# Mutating a nanobody against a copper amine oxidase-like domain

The target was a copper amine oxidase-like N-terminal domain-containing protein from a bioreactor metagenome, possibly just one domain of it. Its binding site combined strands, loops and helices, with a hydrophobic patch among polar and charged groups.

Target sequence: MLKRKIIITIGATTMTAGTDTVTLDAPAYINADSYTMLPVRAIAESFGATVTWDAASKTVTVLSGQRIISMTIGSKTMYINGTPVAMNTAAAITSDRTFLPVRDLANALGISAINWTEASGTVTLN

Starting nanobody (124 residues, numbered sequentially): QVQLQESGGGLEQAGDSLRLSCAASGLTSSIFAMGWFRQAPGKEREFVAYIIWLGGRTYYTNSVKGRFTISRDNAKNTVYLQMNSLKPEDTAVYYCARKDDIGGPLTEENAAYWGQGTQVTVSS

Predicted starting complex, target first:
């Protein structure tokens, strides 16, 4: 797994992945239930994961090393290697991109550190 | 050291207004949300209102919607609760609460810091 520091600011159209600048099709946001929602594909691919979408089932699959993560839009349950993981808010599509709550996405990808800076509205993932 | 100091409580008559303040000190760059809970005698503490620090989106329990307004002053790290059209059932100790974790709404269970409380009494 690639070791990267992700810096993503609420509402911004780019994020930092290590020394790379990554353009976001849709920015991170805080949803109506007050959960911070991060773009799944941009974050996962920055760690070297493969992301696929199945339109019929509305399901995103992330392949990250030995992990197979699946999430279905509107469901509060994602699967990590077939094991159900409950989420407090559902996987969502916003501006044609899939979003997960920050803690659930970090859990899915094996990211252990999440930091928040209010002044800039910035989430840091290691 | 994080501290929350409430002020503005008091004795009012039904129909009157009152404004509560809560000033945060310590680690104020990490505030995610602040808000108010209240506890009437013999009752469990209940959610009243909270505000997300970034952008100022607000949330209210149903019984106070249209009567109470939560707001904030970022420069003073202070949250306010404007309470209009007070009713005797609003009588309670009002507690300020603060959450620094970005994982969801402010709840009694996930609040990291609490004030000492300020008494609001509304006579009929």
């Amino acid at each position: 797994m690639l070791k990267r520091k992700i810096i993503i600011t609420i509402g911004a159209t780019t994020m930092t992945a290590g020394t790379d600048t990554v353009t976001l099709d849709a920015p991170a946001y805080i949803n109506a239930d007050s959960y911070t929602m991060l773009p799944v594909r941009a974050i996962a691919e920055s760690f070297g994961a493969t992301v696929t979408w199945d339109a019929a089932s509305k399901t995103v699959t992330v392949l990250s090393g030995q992990r197979i993560i699946s999430m279905t839009i509107g469901s509060k349950t994602m699967y990590i290697n077939g094991t159900p993981v409950a989420m407090n808010t559902a996987a969502a599509i916003t501006s044609d991109r899939t979003f997960l709550p920050v803690r659930d996405l970090a859990n899915a990808l094996g990211i252990s550190a999440i930091n928040w800076t209010e002044a800039s509205g910035t989430v840091t993932l290691n | 050291q994080v501290q929350l100091q409430e002020s503005g409580g008091g004795l009012e008559q039904a129909g009157d207004s009152l404004r509560l303040s809560c000033a945060a000190s310590g680690l104020t760059s990490s505030i995610f949300a602040m808000g108010w809970f209240r506890q009437a005698p013999g009752k469990e503490r209940e959610f009243v209102a909270y505000i997300i620090w970034l952008g100022g989106r607000t949330y209210y329990t149903n019984s106070v919607k249209g009567r109470f307004t939560i707001s904030r002053d970022n420069a003073k790290n202070t949250v306010y609760l404007q309470m209009n059209s007070l009713k005797p059932e609003d009588t309670a100790v009002y507690y300020c609460a603060r959450k620094d974790d970005i994982g969801g709404p402010l709840t009694e269970e996930n609040a990291a810091y609490w004030g000492q409380g300020t008494q609001v009494t509304v006579s009929s």

At the start, the binder's CDR3 loop lay against target S34, Y35, V102, R103 and W116, while CDR1 and CDR2 reached residues including target I30, A32 and E118. All structures and binding outcomes here were computed, not measured. Each variant was made from the best design so far, called the parent.

## W53F/I102M

W53F/I102M gave a predicted improvement over the starting binder. In CDR2, F53 rested against target E118 as tryptophan had. In CDR3, M102 kept isoleucine's contacts with target V102 and W116, lost V123, gained I114 and T36, and hydrogen-bonded to T36 through its backbone.

Binder L54 also reached target W116, and framework R72 formed a salt bridge with target E118. Flexible methionine may have let the loop settle, though neither mutation was tested alone. Both were carried forward.

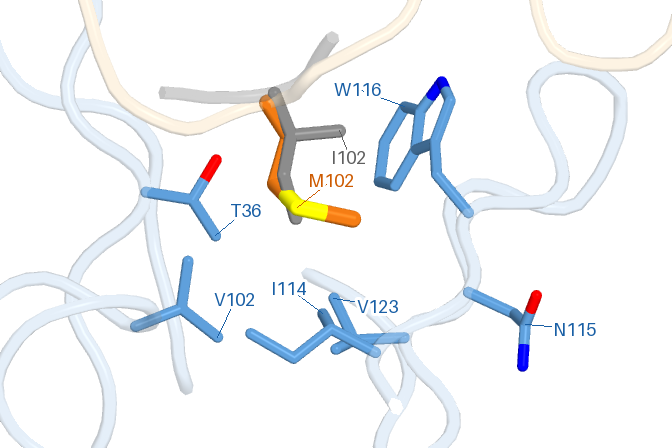
I102M, with the old side chain gray, the new one orange, and target residues including T36, V102, I114 and W116 blue. Dashes in these pictures mark polar contacts in a single prediction; the text goes by what most predictions agree on, which may be fewer bonds.

## G104F

The binding prediction for G104F was a large loss. In CDR3, G104 had shared a backbone hydrogen bond with target S34, and the variant could not be placed reliably. A phenyl ring probably had no room where two backbones ran so close.

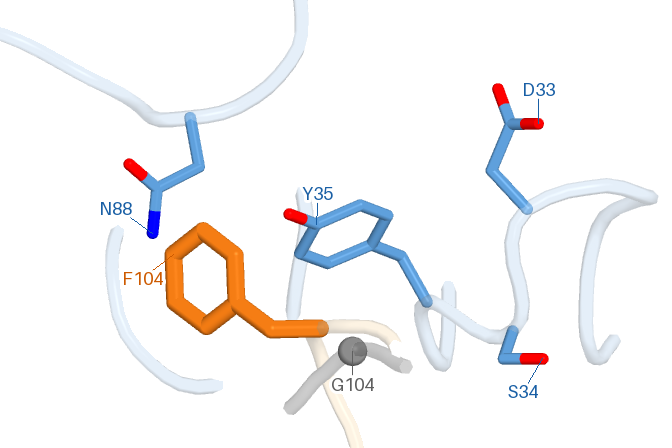
G104F laid onto the parent's pose, near target D33, S34 and Y35.

## M102F/G103D

Incorporating M102F/G103D was predicted to reduce affinity sharply. Binder M102 had nestled among target T36, V102, I114 and W116, while G103 grazed target S34 and Y35. No convincing complex emerged, and either the rigid ring or the new charge could have been responsible.

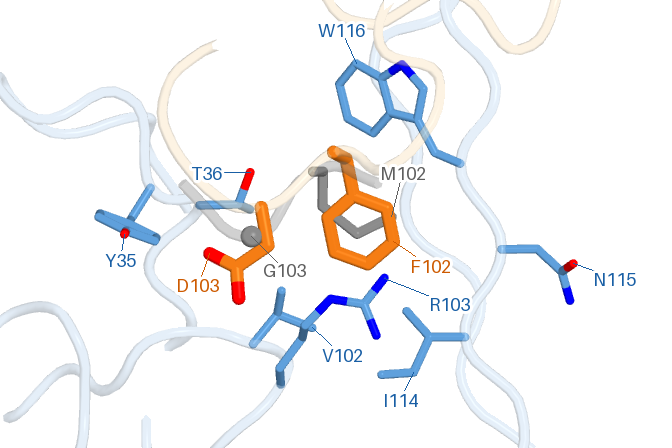
M102F/G103D beside target T36, V102, R103 and W116.

## D100F/D101T

The short version for D100F/D101T: much worse predicted binding. In CDR3, D100 had only brushed target W116, but D101 had formed a salt bridge with target R103. The variant found no dependable pose. Threonine could not preserve that charge pair, although the added phenylalanine may also have hurt.

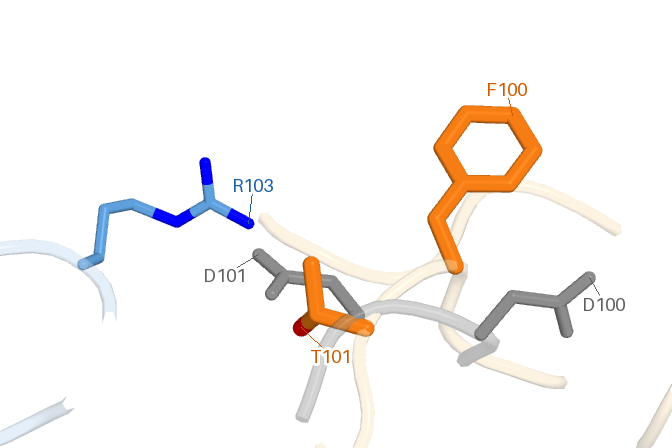
D100F/D101T laid onto the parent's pose, with target R103.

## M102P

With M102P, the binder was predicted to be far better than its parent. Proline kept the backbone hydrogen bonds to target T36 and the packing against I114 and W116, while giving up packing on T36 and V102. The contacts alone did not explain the gain, but proline's ring may have held CDR3 in a suitable shape. This became the parent.

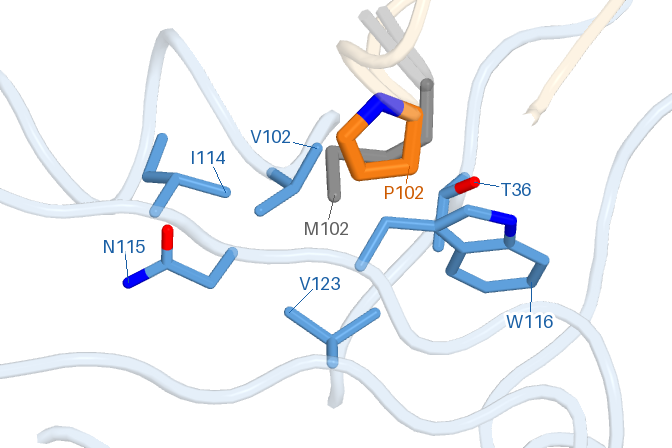
M102P among target T36, V102, I114 and W116.

## S29D/G103S

The computed call for S29D/G103S was essentially no change. In CDR1, D29 retained serine's backbone bond to target E118, which needed no particular side-chain group. Binder S103, like glycine, only skimmed the target, and P102 lost its bond to the backbone of target T36. The parent stayed.

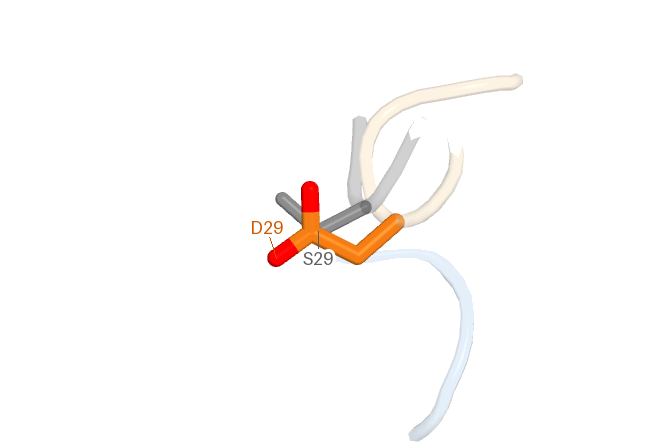
S29D, with no target residue close enough to draw.

## D101E/G103S

Introducing D101E/G103S was expected to boost affinity. Binder E101 kept the salt bridge to target R103. This time S103 packed against target T36 and hydrogen-bonded to its backbone, while binder P102 again lost its own bond to that backbone. Glutamate's longer reach may have let serine settle differently than in the previous variant. The pair was carried forward.

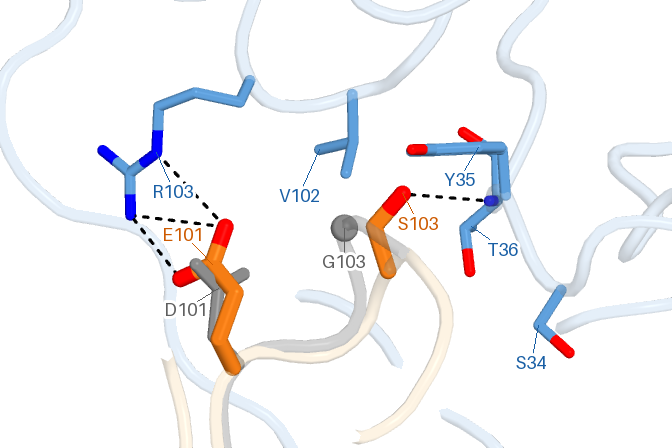
D101E/G103S near target Y35, T36 and R103.

## S30T/I52L

In short, S30T/I52L left predicted binding about the same. Binder T30 in CDR1 remained at the fringe of target W116, and L52 in CDR2 leaned on target S34 as isoleucine had. Target E118 traded its salt bridge with binder R72 for a hydrogen bond with N74. These conservative swaps were not kept.

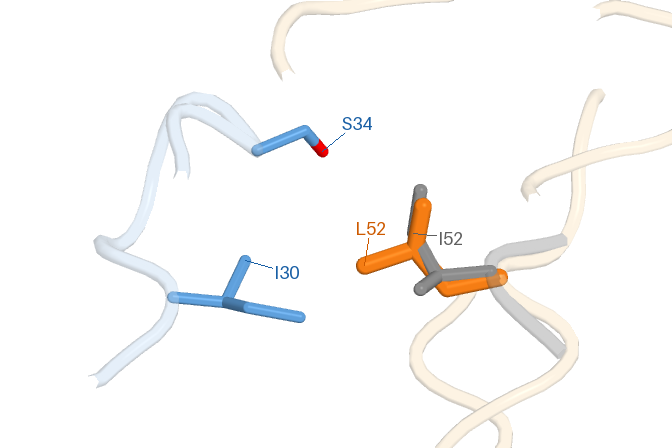
I52L next to target I30 and S34.

## G104S

G104S made a far poorer predicted binder than the parent. Serine packed against target Y35 but lost glycine's backbone bond to S34. Binder S103 let go of target T36 and touched R103, while binder P105 met target S34. Even a small side chain apparently displaced this stretch of loop.

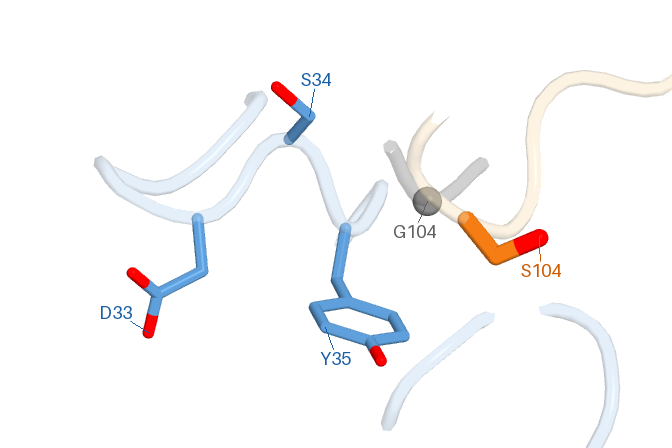
G104S alongside target D33, S34 and Y35.

## F32R/S103K

The modelled verdict on F32R/S103K was a heavy loss. In CDR1, F32 had covered target I30 and W116, while binder S103 had bonded to target T36. No reliable pose remained. Arginine may have suited the hydrophobic patch poorly, or lysine may have been repelled by target R103.

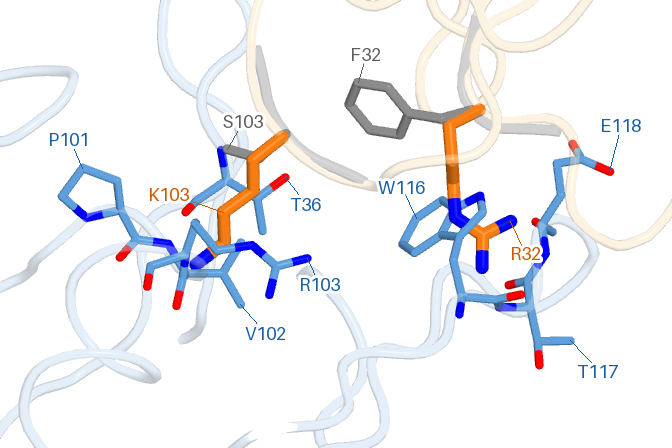
F32R/S103K laid onto the parent's pose, near target T36, R103 and W116.

## F32Y/G104L

Incorporating F32Y/G104L was predicted to cut affinity steeply. The variant had no trustworthy placement. Tyrosine added only a hydroxyl to the ring that had met target I30 and W116, whereas leucine added bulk beside target S34. Earlier results made losing binder G104 the likelier cause, without clearing F32Y.

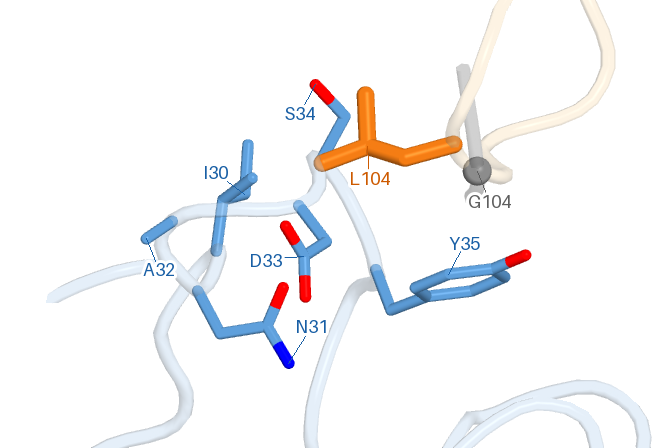
G104L laid onto the parent's pose, beside target D33, S34 and Y35.

## P105W

The short version for P105W: much weaker expected binding. This CDR3 proline had sat against target Y35, a common pairing with aromatic rings. Tryptophan yielded no credible complex, perhaps because it was too large or released the loop's backbone.

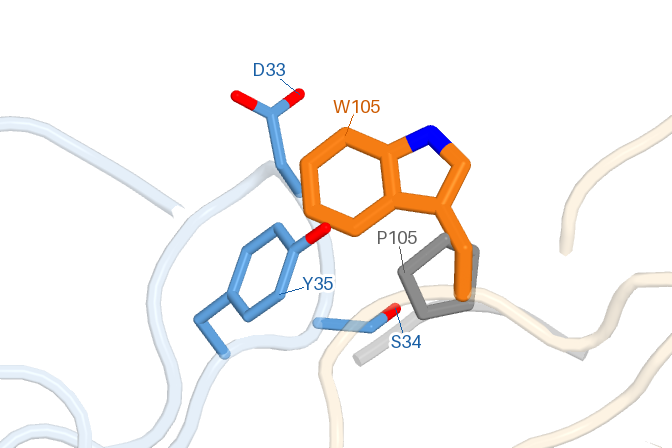
P105W laid onto the parent's pose, near target S34 and Y35.

## P102F/S103D

P102F/S103D was modelled as a far poorer binder than the parent. F102 kept proline's packing on target I114 and W116 and added T36, V102 and V123, but its backbone bond moved from T36 to R103. Binder D103 still bonded to target T36, while binder I31 lost a backbone bond to target W116. The extra contacts did not account for the result, which may have reflected crowding or a poorly placed charge.

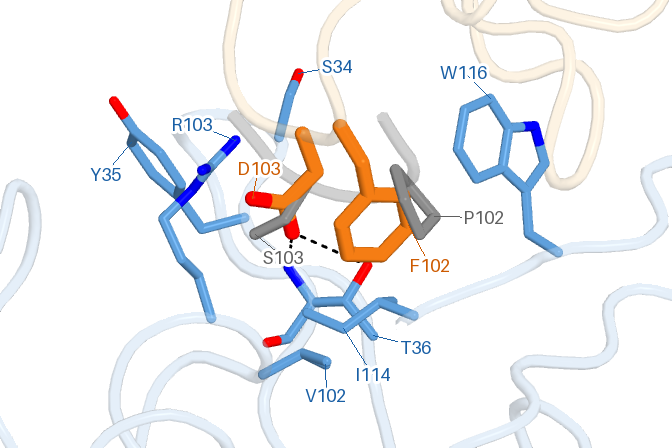
P102F/S103D among target T36, V102, R103 and W116.

## S29Y

The binding prediction for S29Y was a large loss. Binder S29 had shared a backbone bond with target E118, and the variant could not be positioned with confidence. Since aspartate had been tolerated here, tyrosine's bulk may have disturbed CDR1.

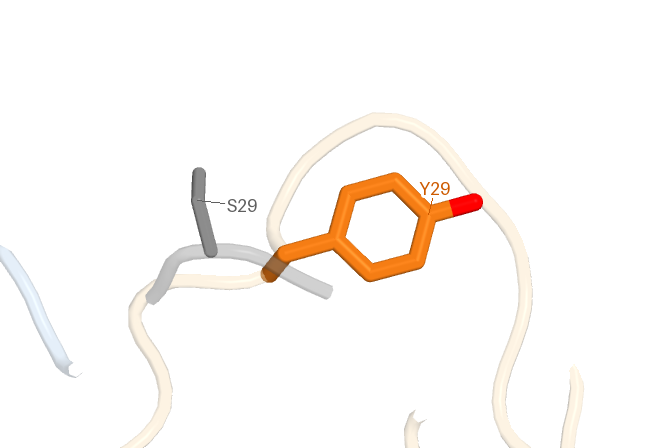
S29Y, with no target residue near enough to show.

## S103D

Introducing S103D alone was expected to reduce affinity. Aspartate gave up serine's bond and packing with target T36 and lay against target R103 without a salt bridge. Binder P102 regained its bond to the T36 backbone, apparently too little to compensate. The drop was milder than with P102F/S103D, suggesting that P102F had carried its own cost.

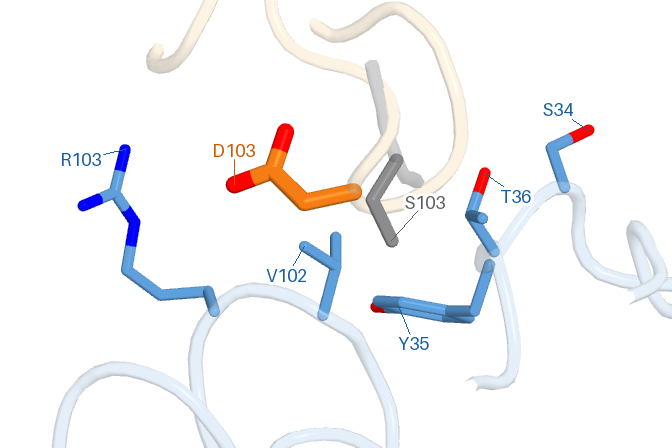
S103D beside target Y35, T36 and R103.

## R57Y/P102Y

In brief, R57Y/P102Y gave much worse predicted binding. In the parent, CDR2's R57 only grazed target N31 and A32, whereas P102 fitted against target I114 and W116. No dependable complex appeared. Every variant with an aromatic residue at binder position 102 fared badly, though each carried another mutation.

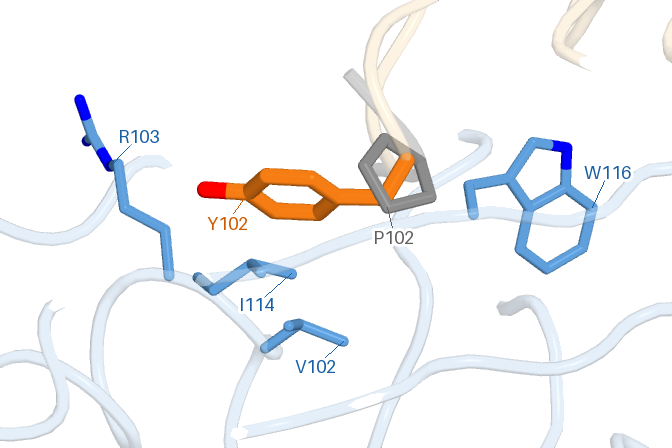
P102Y near target V102, R103, I114 and W116.

## What this target wants

The best design carried W53F/D101E/I102P/G103S. It had a confidently modelled interface and was predicted to bind far better than the start.

Final sequence: QVQLQESGGGLEQAGDSLRLSCAASGLTSSIFAMGWFRQAPGKEREFVAYIIFLGGRTYYTNSVKGRFTISRDNAKNTVYLQMNSLKPEDTAVYYCARKDEPSGPLTEENAAYWGQGTQVTVSS

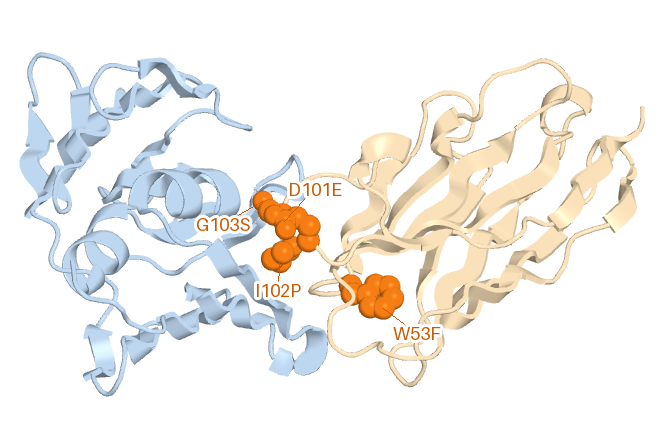
The final complex, with the target pale blue, the binder pale orange and side chains that differ from the start as orange spheres.

The predictions favored a compact CDR3: an acidic residue at 101 facing target R103, proline at 102 against target I114 and W116, and serine at 103 bonding to target T36. They also favored glycine at 104 for the backbone bond to target S34, and proline at 105 against target Y35.

Around that loop, the favored binder kept hydrophobic F32 and L54 on target W116, with Y50 and Y59 bonding to target S34. Binder S29, F53 and R72 surrounded target E118.

The predictions argued against replacing binder G104, placing aspartate at 103, or putting large rings at 29 or 105. Paired mutations also cast doubt on aromatics at 102, positive charge at 32 or 103, and losing the acid at 101.